Interviewer: What surface of the target does the binder cover?

Designer: A mostly helical face of a bacterial GatB/YqeY domain-containing protein, where charged side chains surround a few hydrophobic ones. The binder is a helical miniprotein of 92 residues. All structures and outcomes here come from computation, and no affinity has been measured.

Interviewer: The target sequence is: MSSAQGAFLDRISEDLKSAMKARDKPRLDTLRMVKTALKNEEIELGPLDDDRAVKVLVRLCKQRRDSIEQFGAAGREDLASIERRELAIIEEYLPSEPDEAEIRGSIERAVAQTGASSARQMGEVMKRVMAGFAGRPVDGKRVSQLVRERLSG

The starting binder is: MSEEERIEAEADAVRAKIRRFLREELGEDGAELAREIAEYFYTRPQLLDDPEVLALAIKILFRRHHGDIPDRLLAEVKELVKEFARVVRRLL

Predicted complex (target, then binder):
Amino acid sequence: MSSAQGAFLDRISEDLKSAMKARDKPRLDTLRMVKTALKNEEIELGPLDDDRAVKVLVRLCKQRRDSIEQFGAAGREDLASIERRELAIIEEYLPSEPDEAEIRGSIERAVAQTGASSARQMGEVMKRVMAGFAGRPVDGKRVSQLVRERLSG
Amino acid sequence: MSEEERIEAEADAVRAKIRRFLREELGEDGAELAREIAEYFYTRPQLLDDPEVLALAIKILFRRHHGDIPDRLLAEVKELVKEFARVVRRLL
Repeated sequence: MSSAQGAFLDRISEDLKSAMKARDKPRLDTLRMVKTALKNEEIELGPLDDDRAVKVLVRLCKQRRDSIEQFGAAGREDLASIERRELAIIEEYLPSEPDEAEIRGSIERAVAQTGASSARQMGEVMKRVMAGFAGRPVDGKRVSQLVRERLSG
Repeated sequence: MSEEERIEAEADAVRAKIRRFLREELGEDGAELAREIAEYFYTRPQLLDDPEVLALAIKILFRRHHGDIPDRLLAEVKELVKEFARVVRRLL
């Protein structure tokens, strides 16, 4: 087992032990779910890297946000609050999302490196920008919108 | 093998059962849905105590992939989720 490629799972396992010792049941339950989701991803698609681990966590967060909305709409704020708590715990493990200035800066660097001047070259620019944000939670649709804006003008 | 490891192996077996069922019904989109179902209910076995809440949660997850869940499929998924959560409850 590659410990370097499984470093995120090791961190989750250590934090599971800490939550157990602190008798922090909400945190323990959430981290068990995260560990299971990461192991399932590893079983399905092979060894994890940081980018795939972050994508799993982003997916888990999206699920919680949807559940918060749906339970709220059903008048079940008690259930929505459980989802909010889990969301907050999972978000502790995400690297910070790049802000718009960081994204635009990366786009300018990619444009300079590729010489891109039109939307036809969007794929080449996107590839470089997304590679520069590997391992960070970034919305590819938002990035593509900003790249398109930059190249369309 | 520790008791926790034994229970996790049972949970994996039920997860595989959900995956096989949904793959047969919905193809690869069903296999992805099965993953989300198992992940969602892993920390929420208490949702089994209220059939309306259980149904709501399953509908939420299904709608992400396929729109409204047919009643026949909802009934089958509910039974599989109950089996999964019964096993998982022993870890919590």

The first candidate edits the binder with E4Y and E32W. True or false: it no longer binds as well as the starting design.

Designer: False; it is predicted to bind about as well. Position 4, in the first helix, only grazes target R32 with either side chain. Binder E32, in the second helix, brushes target R59, while tryptophan finds no lasting partner. Neither aromatic ring gains a foothold, and the starting design stays.

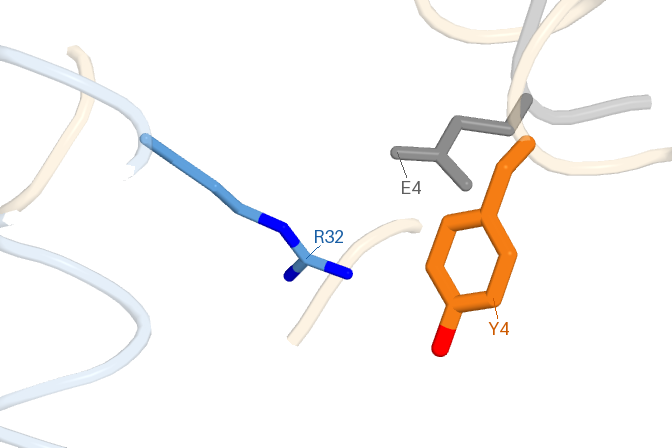
E4Y near target R32, with the old side chain gray, the new one orange and target residues blue. Each close-up shows one of several predicted models, with close polar atoms joined by dashes; a bond that most other predictions lack is treated as absent in the text.

Interviewer: How is binding affected by E36D with V53A?

Designer: Very positively, in the prediction. In the second helix, E36 rests against target Q63, whereas D36 hydrogen-bonds to it and forms a salt bridge with target R59. The shorter acid seems to place its charge better. Position 53, in the third helix, touches target L79 as either valine or alanine. The edits share the credit, and this becomes the best design so far.

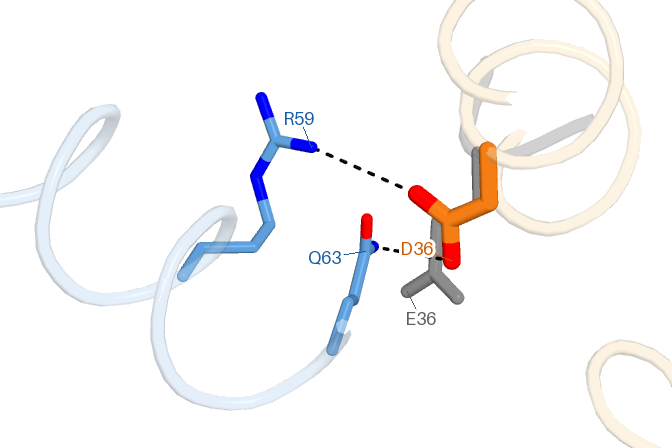
E36D beside target R59 and Q63.

Interviewer: Does adding R72E and L92F improve binding?

Designer: No, the predicted effect is roughly neutral. Position 72, in the fourth helix, makes no sustained contact with either charge. The terminal L92 skims target K25, D29 and R32, and phenylalanine skims only R32. Neither edit is kept.

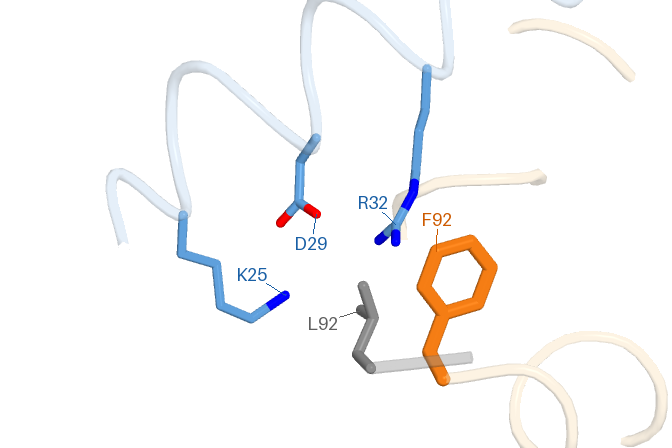
L92F near target K25, D29 and R32.

Interviewer: True or false: with E39V and R44A, the binder falls behind the best design so far.

Designer: True, it is predicted to bind far less well. Valine at 39, in the second helix, still sits against target A37 but cannot make glutamate's salt bridge to target R59. Alanine in the following loop gives up R44's bridges to target E83 and E86. Binder D36 loses its bridge too. Stripping out so much charge pairing probably explains the drop, though the two edits cannot be separated. Both are discarded.

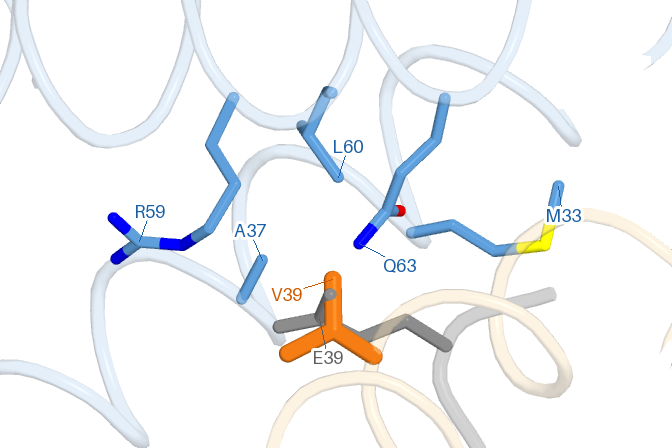
E39V among target M33, A37, R59, L60 and Q63.

Interviewer: What do E4R and R15Q do to binding?

Designer: Very little, according to the model. In the best design so far, E4 forms a salt bridge with target R32; arginine lies against that residue instead, bringing like charges together. Also in the first helix, Q15 hydrogen-bonds to target N40, which R15 only brushes. The changes may cancel, or both may matter little. Neither is retained.

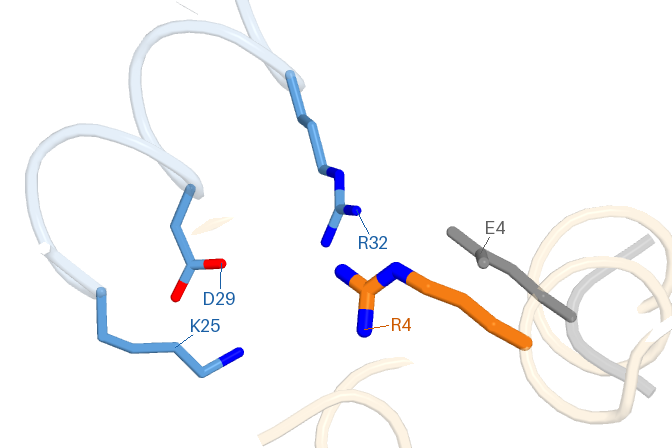
E4R near target K25, D29 and R32.

Interviewer: Does L92F help on its own?

Designer: No, it is computed to be about neutral. The ring now rests on target D29, where leucine makes only glancing contacts. An acidic neighbor presumably offers little reward for more hydrophobic bulk, and leucine stays.

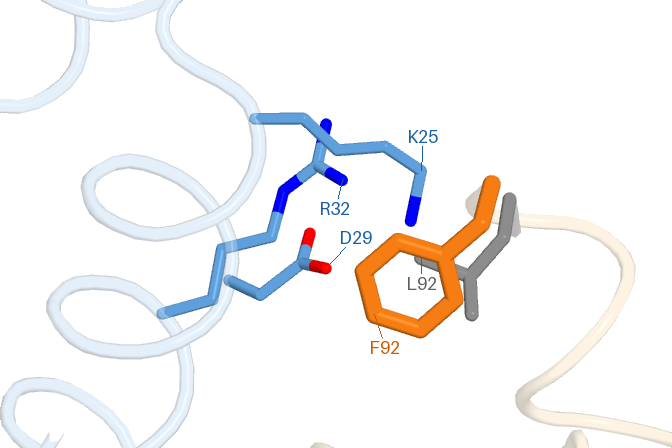
L92F beside target K25, D29 and R32.

Interviewer: True or false: A75K weakens binding relative to the best design so far.

Designer: False; predicted binding is essentially unchanged. Neither alanine nor lysine at this fourth-helix position keeps contact with the target, so the new charge has no partner there. It is not carried forward.

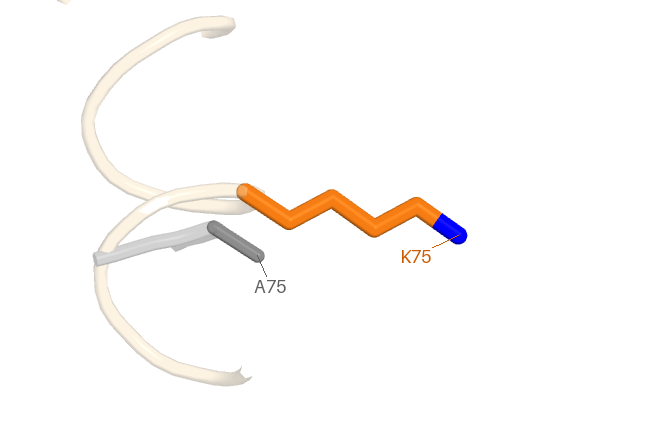
A75K, with no target residue close enough to be drawn.

Interviewer: How does binding respond to L47A with I60M?

Designer: Negatively, the model says. Loop residue L47 lightly touches target L79, and alanine loses even that. In the third helix, I60 lies against target Q70 and F71, while methionine shifts to target D66 and S67. Trading an aromatic neighbor for polar ones may cost hydrophobic packing, but either edit could be responsible. Both are dropped.

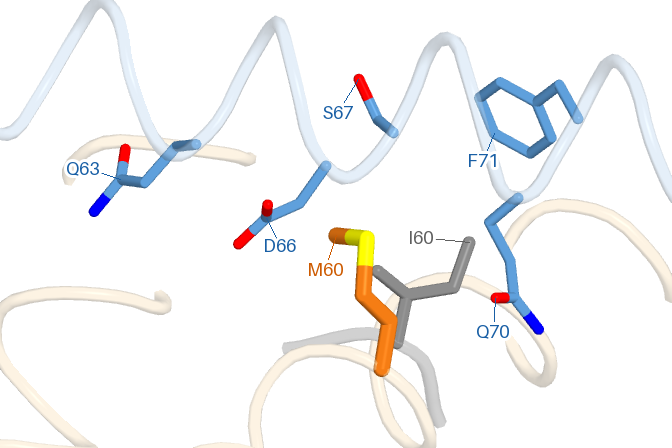
I60M among target Q63, D66, S67, Q70 and F71.

Interviewer: Does R44K improve binding?

Designer: Yes, in the prediction. Lysine keeps arginine's salt bridges to target E83 and E86, and still sits near the like-charged target R64. The differences lie elsewhere: binder E39 gains contact with target L60 and a hydrogen bond to Q63, and binder R15 bonds to target N40, while a few contacts, including D36's salt bridge, disappear. Perhaps the smaller charged group lets the binder settle better. This is now the best design so far.

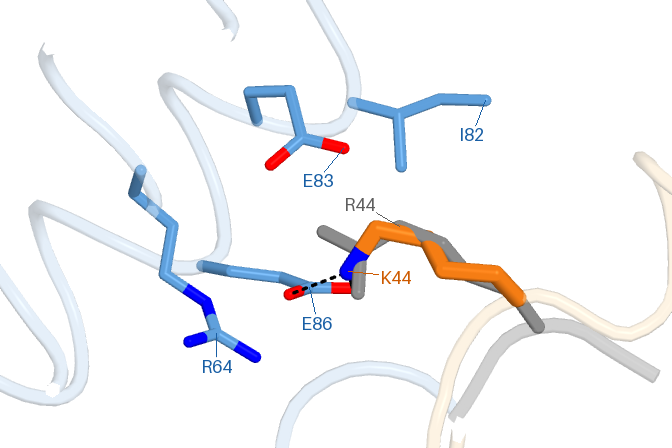
R44K beside target R64, I82, E83 and E86.

Interviewer: True or false: with Q46E, the binder no longer holds the target as well.

Designer: True, it is expected to bind less well. In the loop, Q46 grazes target L79 and I82, while glutamate has no stable contact. Some contacts appear elsewhere, but those just gained by binder E39 and R15 vanish. A negative charge may be unwelcome beside hydrophobic residues and near target E83. Glutamine stays.

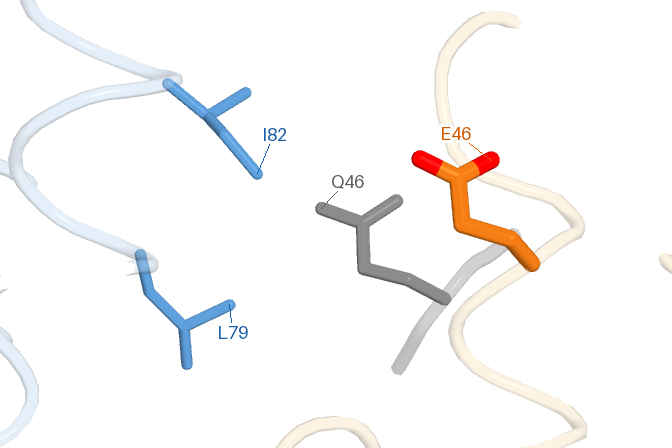
Q46E near target L79 and I82.

Interviewer: How is binding affected by D36E with L92Y?

Designer: Negatively, as modelled. The longer acid loses D36's hydrogen bond to target Q63. Tyrosine at 92 keeps leucine's contact with target D29 but loses the backbone hydrogen bond to K25. Binder Y40 also loses its bond to target S67. This fits a preference for aspartate at 36, though tyrosine may share the blame. Neither edit is kept.

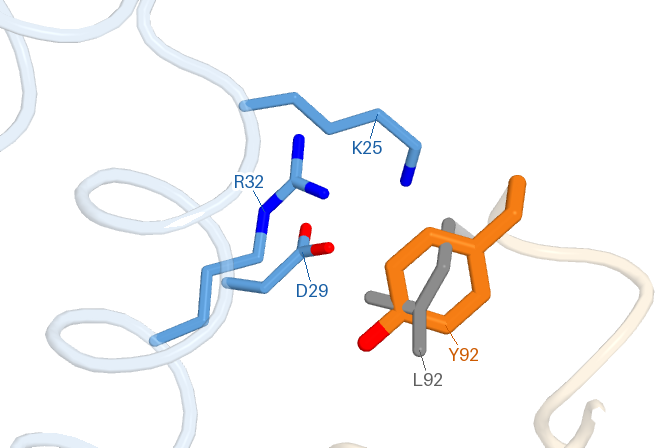
L92Y beside target K25, D29 and R32.

Interviewer: Do Y42F and I60P strengthen binding?

Designer: Yes, predicted binding improves. In the second helix, F42 covers target R32, M33 and T36 just as tyrosine does, so the hydroxyl looks dispensable. Proline at 60 keeps isoleucine's contact with target Q70 and gives up D66. Elsewhere, binder L47 reaches target F71, Y40 meets target Q63 and D36 regains its bridge to target R59, although two other salt bridges go. Both edits enter the best design so far.

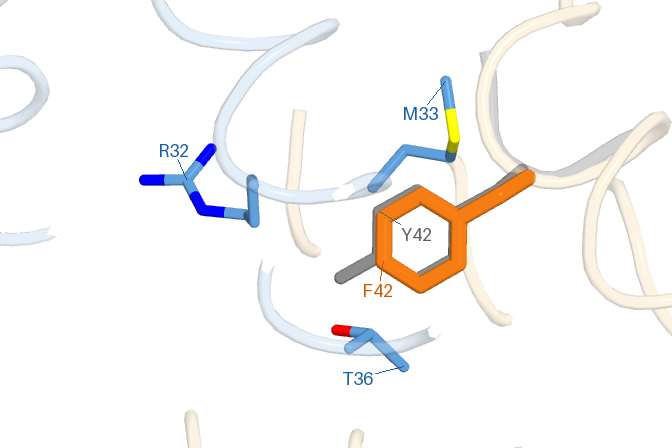
Y42F against target R32, M33 and T36.

Interviewer: True or false: L26V with P60I leaves the binder behind the best design so far.

Designer: True, the prediction is for weaker binding. Position 26, in the first helix, stays clear of the target either way. Isoleucine at 60 adds target D66 to proline's contact with Q70, but binder L47 leaves target F71 and binder L56 leaves target A74. That points toward position 60, although valine could affect the fold. Both are set aside.

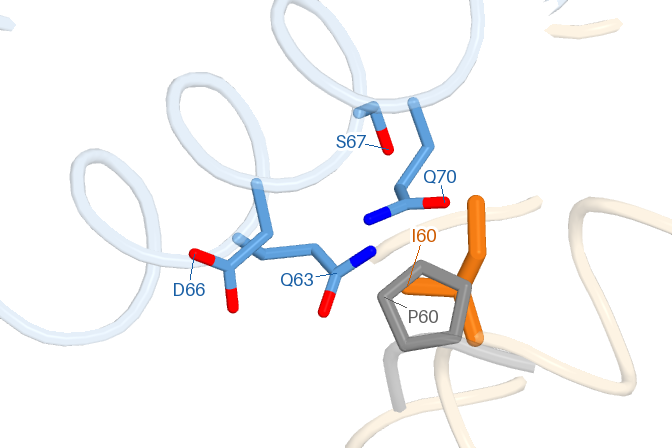
P60I among target Q63, D66, S67 and Q70.

Interviewer: What happens to binding with A57F and K59R?

Designer: It is predicted to fall sharply. In the third helix, A57 grazes target F71, whereas phenylalanine grazes target S67. Binder position 59 has no lasting contact as lysine or arginine. Binder E39, Y40 and L47 each lose a contact, so the bulky ring may disturb how the helices sit, but these small local changes do not fully explain the drop. Neither edit stays.

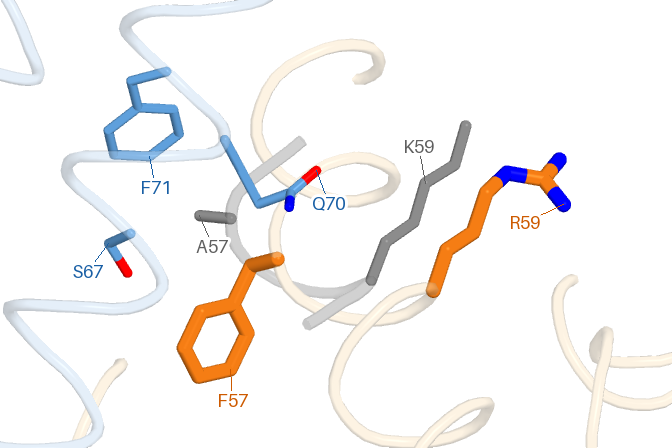
A57F and K59R near target S67, Q70 and F71.

Interviewer: Does L56A with R64Y improve binding?

Designer: No, the pair makes predicted binding worse. Leucine in the third helix covers target Q70, F71 and A74, while alanine scarcely reaches the first two. Further along, binder R64 brushes target K62 and D66, and tyrosine leans on K62. The lost leucine packing is a plausible cause, though it is not isolated. Both are dropped.

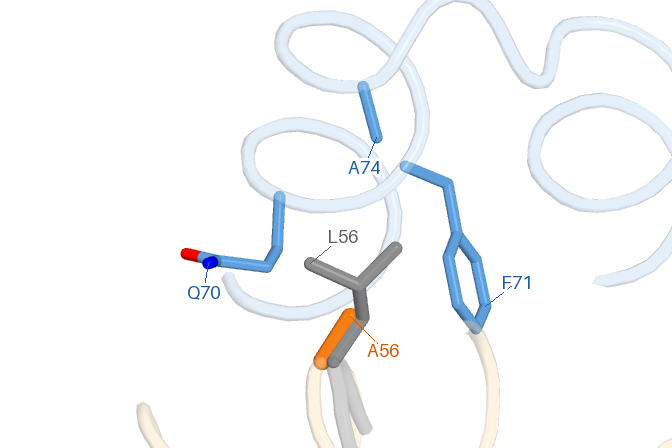
L56A beside target Q70, F71 and A74.

Interviewer: True or false: with P60I alone, the binder no longer binds as well.

Designer: True, it binds less well in the model. Isoleucine again touches target D66 as well as Q70, and binder R64 recovers a salt bridge to D66. Yet binder Y40, L47 and L56 lose their respective contacts with target Q63, F71 and Q70. Proline therefore helps in this setting, perhaps because its compact ring or its effect on the helix lets neighbors pack. It stays.

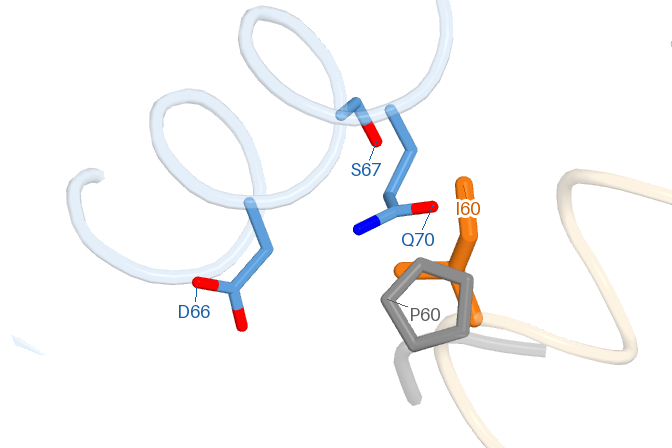
P60I beside target D66, S67 and Q70.

Interviewer: Which design comes out best overall?

Designer: The one carrying E36D, Y42F, R44K, V53A and I60P. It is predicted to bind far better than the start, with a confidently modelled interface.

Its sequence is: MSEEERIEAEADAVRAKIRRFLREELGEDGAELARDIAEYFFTKPQLLDDPEALALAIKPLFRRHHGDIPDRLLAEVKELVKEFARVVRRLL

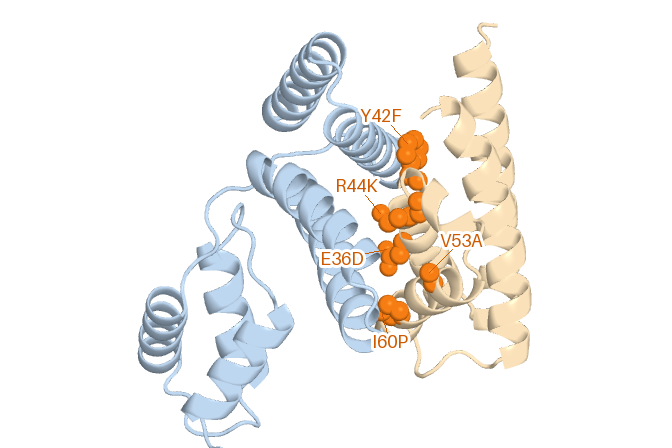
The final complex, with the target pale blue, the binder pale orange and side chains that differ from the start as orange spheres.

Interviewer: What does this target want from a binder?

Designer: The predictions favor matched charges along the second helix and its loop: acids at binder positions 36 and 39 facing target R59 and Q63, probably aspartate at 36, and lysine at 44 facing target E83 and E86. Binder Y40 and T43, never varied, hydrogen-bond to those same two target acids.

They also favor an aromatic ring at 42 over target M33, leucines at 47 and 56 around target F71, and proline rather than isoleucine at 60. They argue against glutamate at 46 and, less certainly because those edits come in pairs, against uncharged side chains at 39 and 44, trimming either leucine, or bulk at 57. The edits at binder positions 4, 15, 32, 72, 75 and 92 bring no predicted gain.